A nanobody against a ciliate L51/S25/CI-B8 domain protein

A tryptophan on one of the target's helices was the landmark of this site, which ran from that helix across to the neighbouring strands. The target was a ribosomal protein L51/S25/CI-B8 domain protein from Oligohymenophorea, and the binder was a nanobody. All structures and binding effects here came from computation, not measurement.

Target sequence: MSSWQKLIGTNLRELRFVFCQNSQRSLGLRNYIAKNYWNLKNQNPNFPLIVRECEEADPYIIARYQYGVEKKAFAANNNEAEIENIIKTLVEQSNKVNNQMQK

Starting nanobody: QVQLVETGGGLVQPGGSLRLSCTASGFTFRRFLMNWVRQAPGKGLEWLSGIFGGGVVKYYADSVKGRFTISRDNAKNTLYLQMNSLQPDDTAVYFCARMDAESRDTILDYWGQGTQVTVSS

Computed backbone of the complex, before any changes:
């Protein structure tokens, strides 16, 4: 489980999180960031781990891959464990995404 | 020009409490992730806690979780650290530092001069 967190900087070029600082729809993503941001930064110190708080935003997560492909995952009304699974999937699918862009 | 000024340090007995303040000027305070970092004598920097611009999302290092509480008052451009149950190991210079969480660099780009906290009998 924690091994995939160390692969974030290897498998992705950027992770971006957008959420509302107050809404219930963003609560799961907010809580995930609160518990995990520091650990993720420490495991991937040179990796762009971008967080934007935006009033009225529906929460989402964007991953950018090696050939410039971006994948967006909607995060509204997901709990922390569901958020973690979304991020894990984005990290672990890099071979599939990158191989498709090669050919 | 960006300025960060820490206050509230001092000498306290073990088990005591202190509240640190950091007053910010020269930038749009509410846009930045603010952090507390300390440096004990002869040691490297230790990141302690951070709070995002909205004041709701906060994080803590395991070493201080449950004892320290970070907060901010965006109307007063002030960052706070409430420190309870202080022990001699908490003796350090405490710095506030800002980070642009929307930047790809994600570094602590401006620091205060620090305030000394000493915990001893």
């Amino acid at each position: 489980m924690s091994s995939w967190q160390k692969l974030i900087g290897t498998n992705l070029r950027e992770l971006r999180f957008v959420f509302c600082q107050n809404s219930q729809r963003s609560l799961g993503l907010r809580n995930y960031i609160a518990k995990n941001y520091w650990n993720l930064k420490n495991q991937n110190p040179n990796f762009p781990l971008i967080v934007r708080e935006c009033e009225e935003a529906d929460p989402y997560i964007i991953a950018r891959y090696q050939y410039g492909v971006e994948k967006k995952a909607f995060a509204a009304n997901n709990n922390e464990a569901e958020i973690e699974n979304i991020i894990k999937t984005l990290v672990e699918q890099s071979n599939k995404v990158n191989n498709q862009m090669q050919k | 020009q960006v300025q960060l000024v820490e206050t509230g340090g001092g000498l306290v007995q073990p088990g005591g409490s202190l509240r640190l303040s950091c007053t910010a000027s020269g930038f749009t305070f509410r846009r930045f992730l603010m952090n507390w970092v300390r440096q004990a004598p002869g040691k490297g920097l230790e990141w302690l806690s951070g709070i995002f611009g909205g004041g709701v999302v906060k994080y803590y290092a395991d070493s201080v979780k449950g004892r320290f509480t970070i907060s901010r008052d965006n109307a007063k451009n002030t960052l706070y650290l409430q420190m309870n149950s202080l022990q001699p190991d908490d003796t350090a210079v405490y710095f506030c530092a800002r980070m642009d969480a929307e930047s790809r660099d994600t570094i602590l780009d401006y620091w205060g001069q620090g305030t000394q906290v000493t915990v001893s009998s």

Numbering is sequential along each chain and follows no antibody scheme. Initially, the binder's L33, W47, F52, V57 and Y59 covered a largely hydrophobic patch around target Y37 and W38, while CDR3 reached target K41 and the strand carrying V51. Each mutant was made from the best design so far, the incumbent, and judged against it.

Consider S to G at position 103, in CDR3. Predicted affinity fell relative to the starting design. The serine had only grazed target I50, yet the mutant could not be placed reliably. Glycine may have made the loop too flexible.

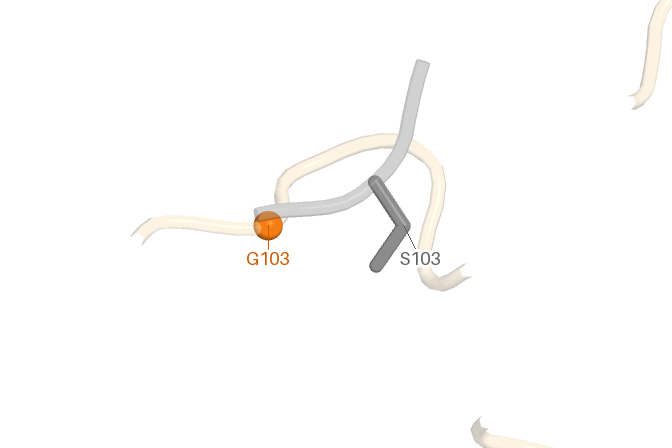
S to G at position 103, with no target residue near enough to draw; close-ups show old side chains in gray, new ones in orange and target residues in blue. Dashes in these pictures mark polar contacts in a single prediction; the text follows the consensus of the predictions, so the two can differ.

The short version for A to P at position 101, E to R at 102 and I to E at 107: better predicted binding, and a new incumbent. P101 kept the main-chain hydrogen bond with target V51, R102 lay against target R52 despite their like charges, and position 107 had no lasting contact before or after. Proline may have stiffened CDR3 usefully, but the contacts did not explain the gain or single out a substitution.

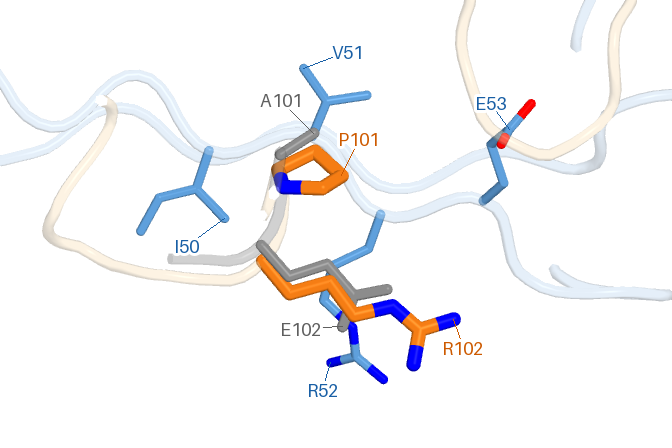
E to R at position 102 and A to P at 101, beside target I50, V51, R52 and E53.

Introduced together into CDR2, F to Y at position 52, G to V at 54 and V to L at 57 were a large setback for predicted binding. F52 had nestled against target I33, Y37 and V51, and V57 against target F19, R30, I33 and A34, while the G54 backbone bonded to target E53. No convincing complex emerged. Every substitution added bulk, perhaps more than this surface could accommodate.

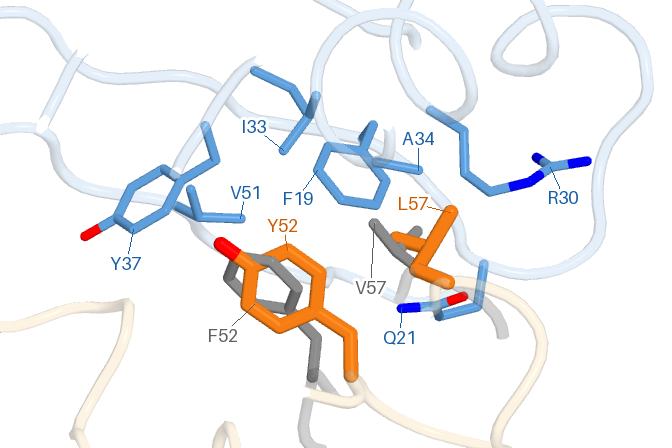
V to L at position 57 and F to Y at 52, with target F19, R30, I33, A34, Y37 and V51.

Take R back to E at position 102, with D to R at 105 and T to N at 106. Modelled affinity rose, and this mutant became the incumbent. T106 had hydrogen-bonded to target K41; N106 did so through both backbone and side chain, rested against that lysine, and also bonded to the backbone of target L49. E102 removed the like-charge pairing with target R52, and position 105 still had no stable partner. Either the added bonds or the charge relief could have helped.

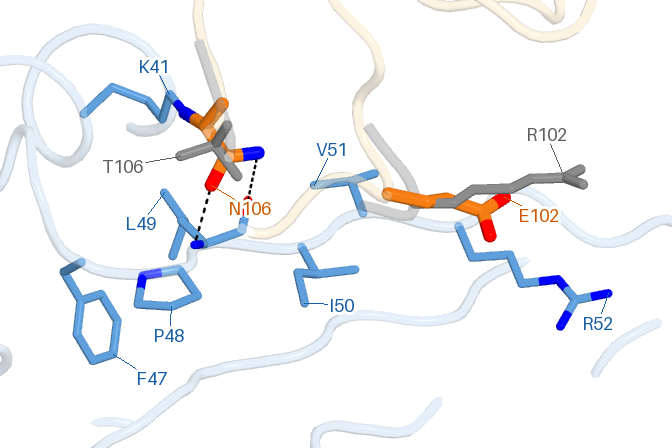
T to N at position 106 and R to E at 102, with target K41, L49 and R52.

For L to F at position 33, in CDR1, the verdict was worse predicted binding. The ring kept leucine's contact with target Y37 and added target V51. Nearby, binder F52 gained target F19 and E53, and binder E102 gained target I50, while binder V57 lost F19. The extra contact did not pay, possibly because the larger ring disturbed the seating of CDR2.

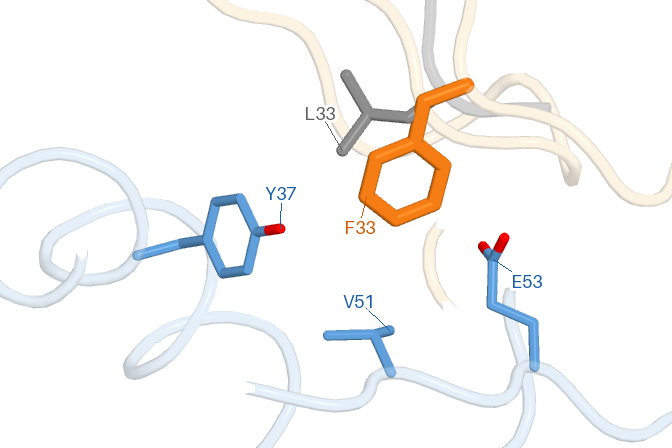
L to F at position 33, with target Y37, V51 and E53.

Introduced into CDR2, V to T at position 56 was a predicted improvement and was carried forward. Valine had merely brushed target Q21, N22 and R30, whereas threonine hydrogen-bonded to the Q21 backbone. A hydroxyl on a side chain of much the same shape seemed to suit this polar rim.

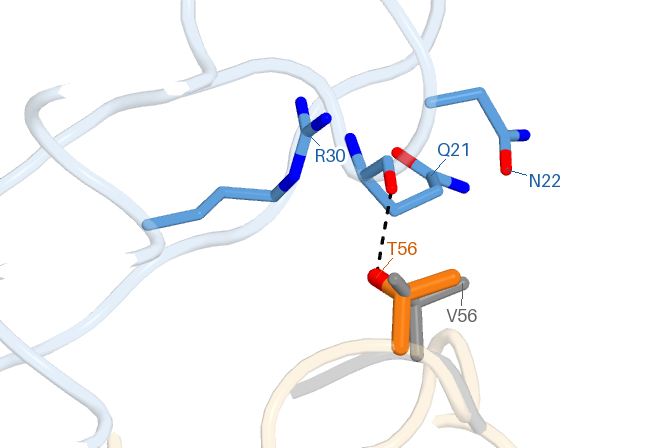
V to T at position 56, with target Q21, N22 and R30.

Consider F to V at position 52, G to N at 54 and R to W at 104. Computed affinity dropped far below the incumbent's, and the binding mode became uncertain. The substitutions removed the ring lying on target I33, Y37 and V51, altered the residue bonded to target E53, and took away the arginine that formed a salt bridge with target E14 and leaned on P48. Any of these might have been responsible.

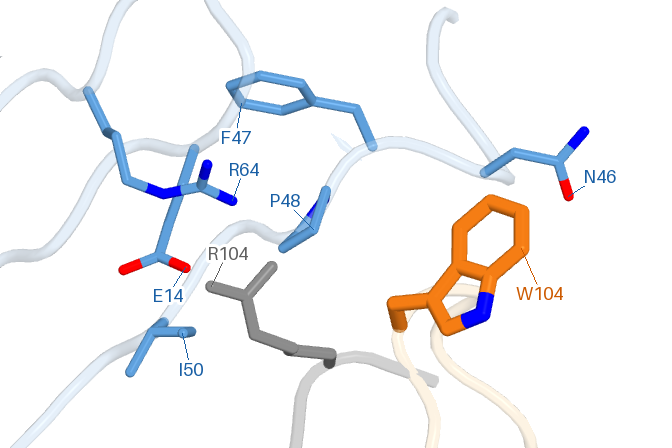
R to W at position 104, overlaid on the earlier design's pose, with target E14, P48 and R64.

The short version for V to D at position 57, Y to F at 59 and R to N at 104: much worse expected binding, with no dependable placement. Aspartate would put a charge where valine had met target F19, I33 and A34, and asparagine could not replace the salt bridge to target E14. Y59, lying on target W38, lost only its hydroxyl, although the effects could not be separated.

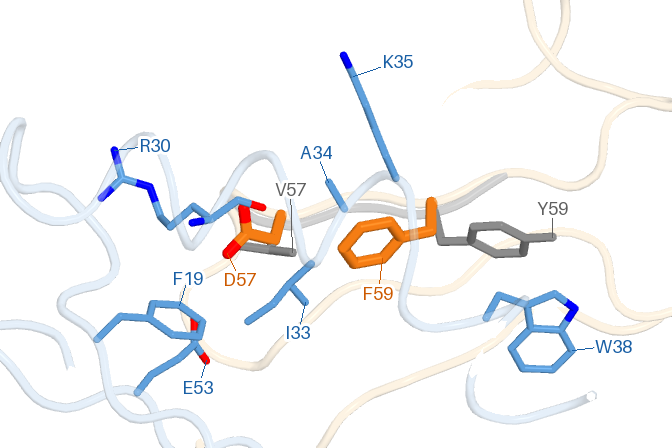
V to D at position 57 and Y to F at 59, overlaid on the earlier design's pose, with target F19, R30, I33, A34 and W38.

On its own, E to V at position 102 was neutral for predicted binding, so the incumbent stayed. Valine kept the contact with target R52 and added I50, while binder N106 settled against target L49. The negative charge at 102 therefore appeared dispensable.

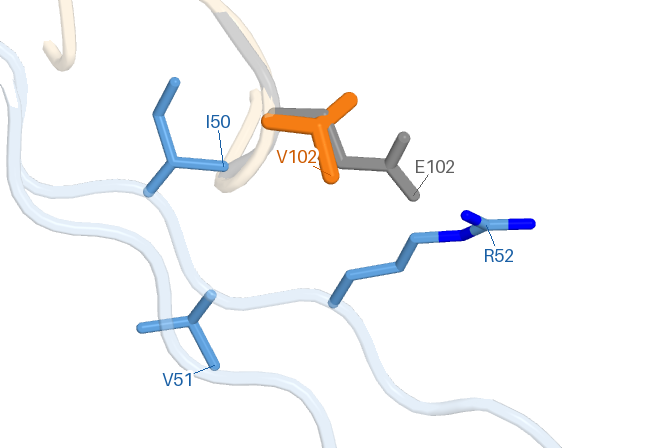
E to V at position 102, with target I50, V51 and R52.

Take Y to N at position 59. Predicted affinity rose, and the substitution was kept. Like the tyrosine, asparagine lay against target W38, but it also hydrogen-bonded to the backbone of target A34, and binder F52 now reached W38. The smaller amide may have let CDR2 sit more snugly on the helix.

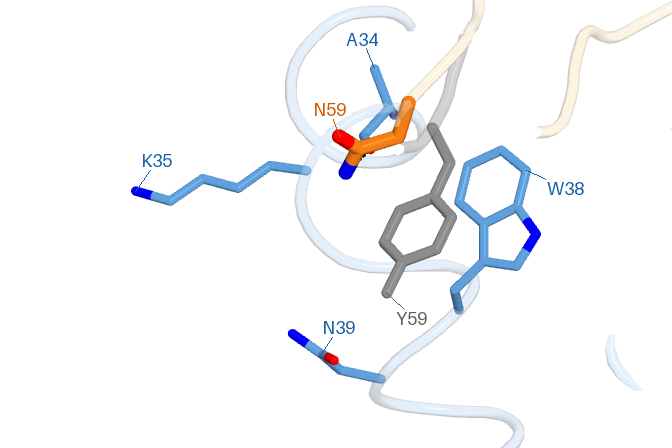
Y to N at position 59, with target A34, K35, W38 and N39.

For N to F at position 35, E to W at 102 and N to W at 106, binding was predicted to be much weaker. N35 had just skimmed target W38, E102 had rested on target R52, and N106 had bonded to target K41 and L49. The mutant found no trustworthy orientation, plausibly through crowding by the aromatic rings and loss of the amide at 106.

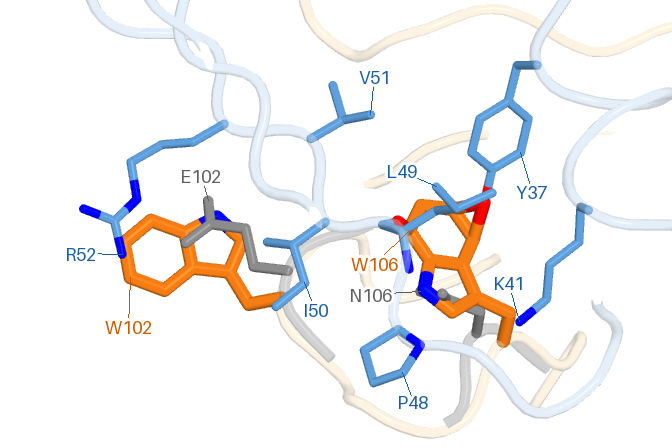
N to W at position 106 and E to W at 102, with target K41, L49 and R52.

Introduced together, N back to Y at position 59, M to E at 99 and E to K at 107 made little difference to modelled binding and were not adopted. Tyrosine touched target A34, Y37 and W38 but gave up the hydrogen bond, and binder F52 lost W38. Where M99 had simply lain against target K41, E99 formed a salt bridge with it and a hydrogen bond to target Y37. Position 107 remained without a steady partner. Gains at 99 may have offset the reversal at 59, but E99 was never tested alone.

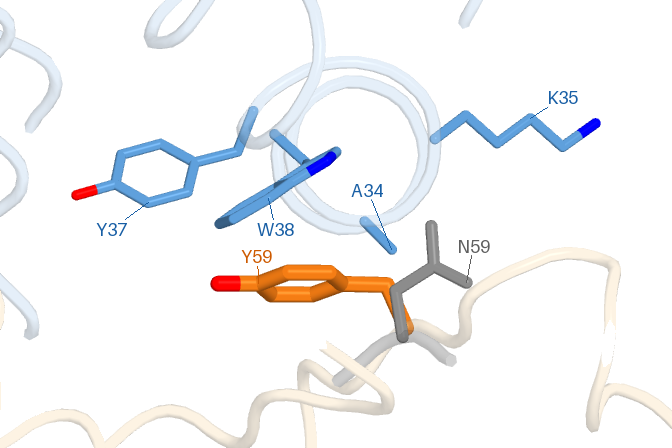
N to Y at position 59, with target A34, K35, Y37 and W38.

Consider P to V at position 101. Expected affinity fell sharply relative to the incumbent. Valine retained the main-chain bond with target V51 and even added packing against it, so the contacts did not account for the loss. The likeliest inference was that proline's ring held CDR3 in a shape suited to the target strand.

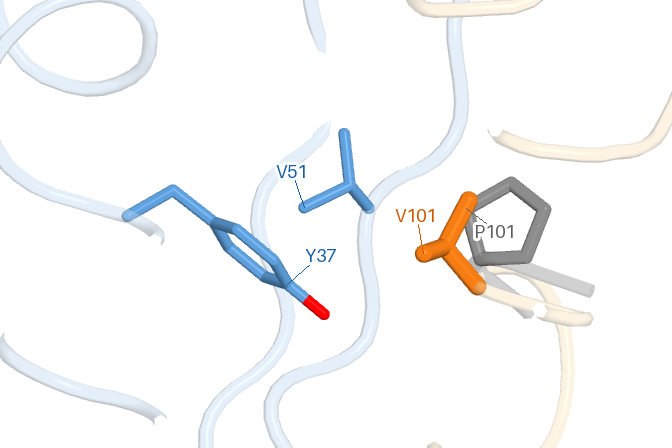
P to V at position 101, with target Y37 and V51.

The short version for N back to T at position 106: no predicted change, and asparagine stayed. Threonine still touched and hydrogen-bonded to target K41, but lacked the bond to target L49. That bond thus seemed inessential, a reason not to credit N106 alone for the earlier gain.

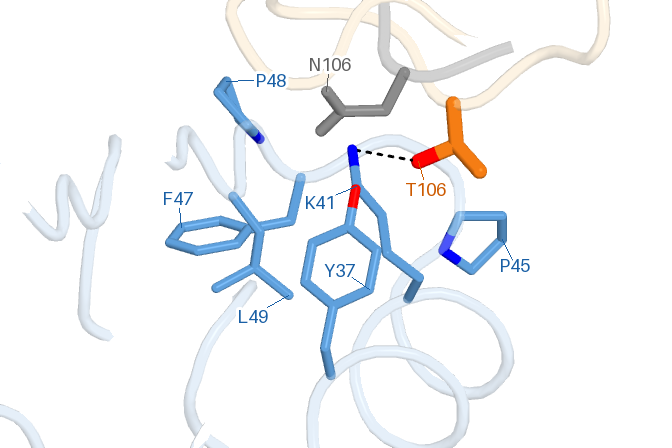
N to T at position 106, with target K41, P48 and L49.

Introduced at the base of CDR2, G to K at position 50 was a severe setback for predicted binding. Glycine had made only glancing contact with target W38, and the lysine mutant could not be positioned with confidence. There was probably no room for a long, charged side chain beside that tryptophan.

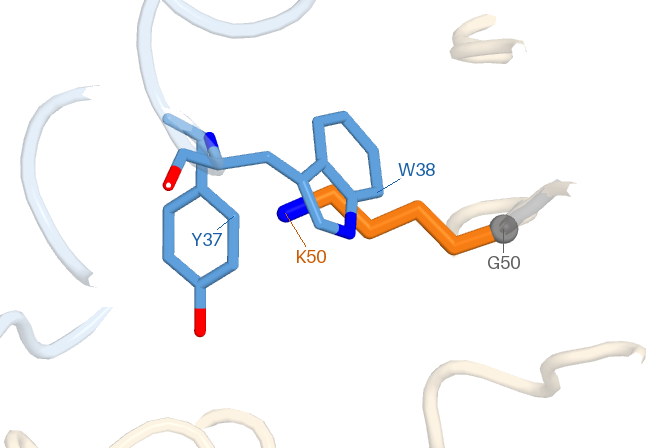
G to K at position 50, overlaid on the earlier design's pose, with target Y37 and W38.

Take F to E at position 52. Computed affinity was greatly lowered, and no well-defined complex remained. The phenyl ring had sat among target I33, Y37, W38 and V51. A carboxylate there would presumably sacrifice that packing and shed water with little in return.

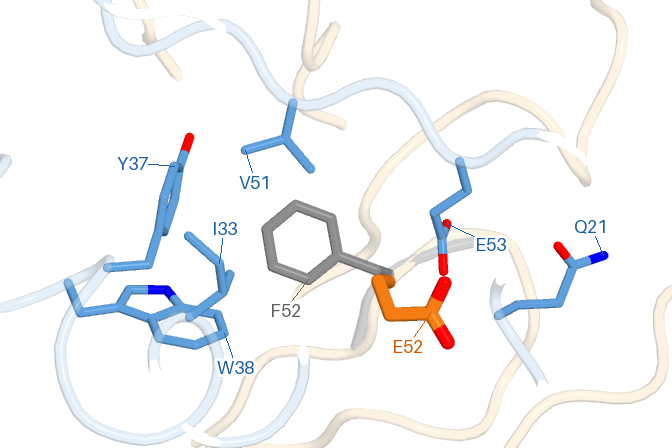
F to E at position 52, overlaid on the earlier design's pose, with target I33, Y37, W38 and V51.

The best design overall was the incumbent established by Y to N at position 59, and it was predicted to bind far better than the start. It differed from that start in carrying T56, N59, P101, R105, N106 and E107.

Final nanobody: QVQLVETGGGLVQPGGSLRLSCTASGFTFRRFLMNWVRQAPGKGLEWLSGIFGGGTVKNYADSVKGRFTISRDNAKNTLYLQMNSLQPDDTAVYFCARMDPESRRNELDYWGQGTQVTVSS

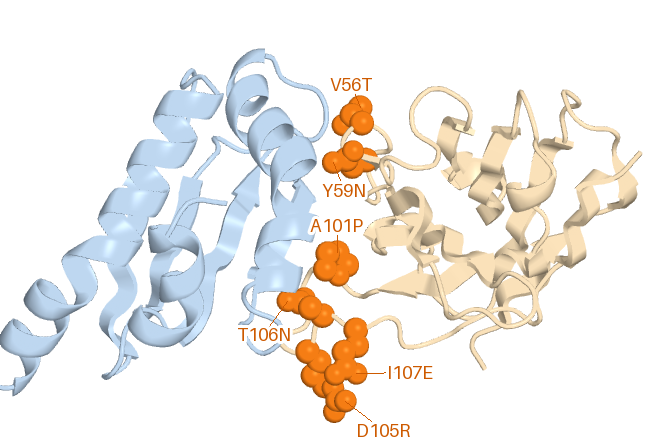
The final complex, with the target in pale blue, the binder in pale orange and side chains that differ from the start as orange spheres.

The predictions favored a binder with a closely fitted hydrophobic centre: F52 among target I33, Y37, W38 and V51, flanked by L33, W47 and V57. Around it they favored small polar side chains that reached the target backbone, T56 to Q21 and N59 to A34, with the backbones of binder G53 and G54 bonding to target E53. In CDR3 they preferred proline at 101 opposite target V51, accepted glutamate or valine at 102, and took asparagine or threonine at 106 as a partner for target K41. The salt bridge from binder R104 to target E14 looked worth keeping, though it was never probed alone. They argued against charge at 52, a long charged side chain at 50, phenylalanine at 33, added bulk at several interface positions at once, and substitutions likely to loosen CDR3 at 101 or 103.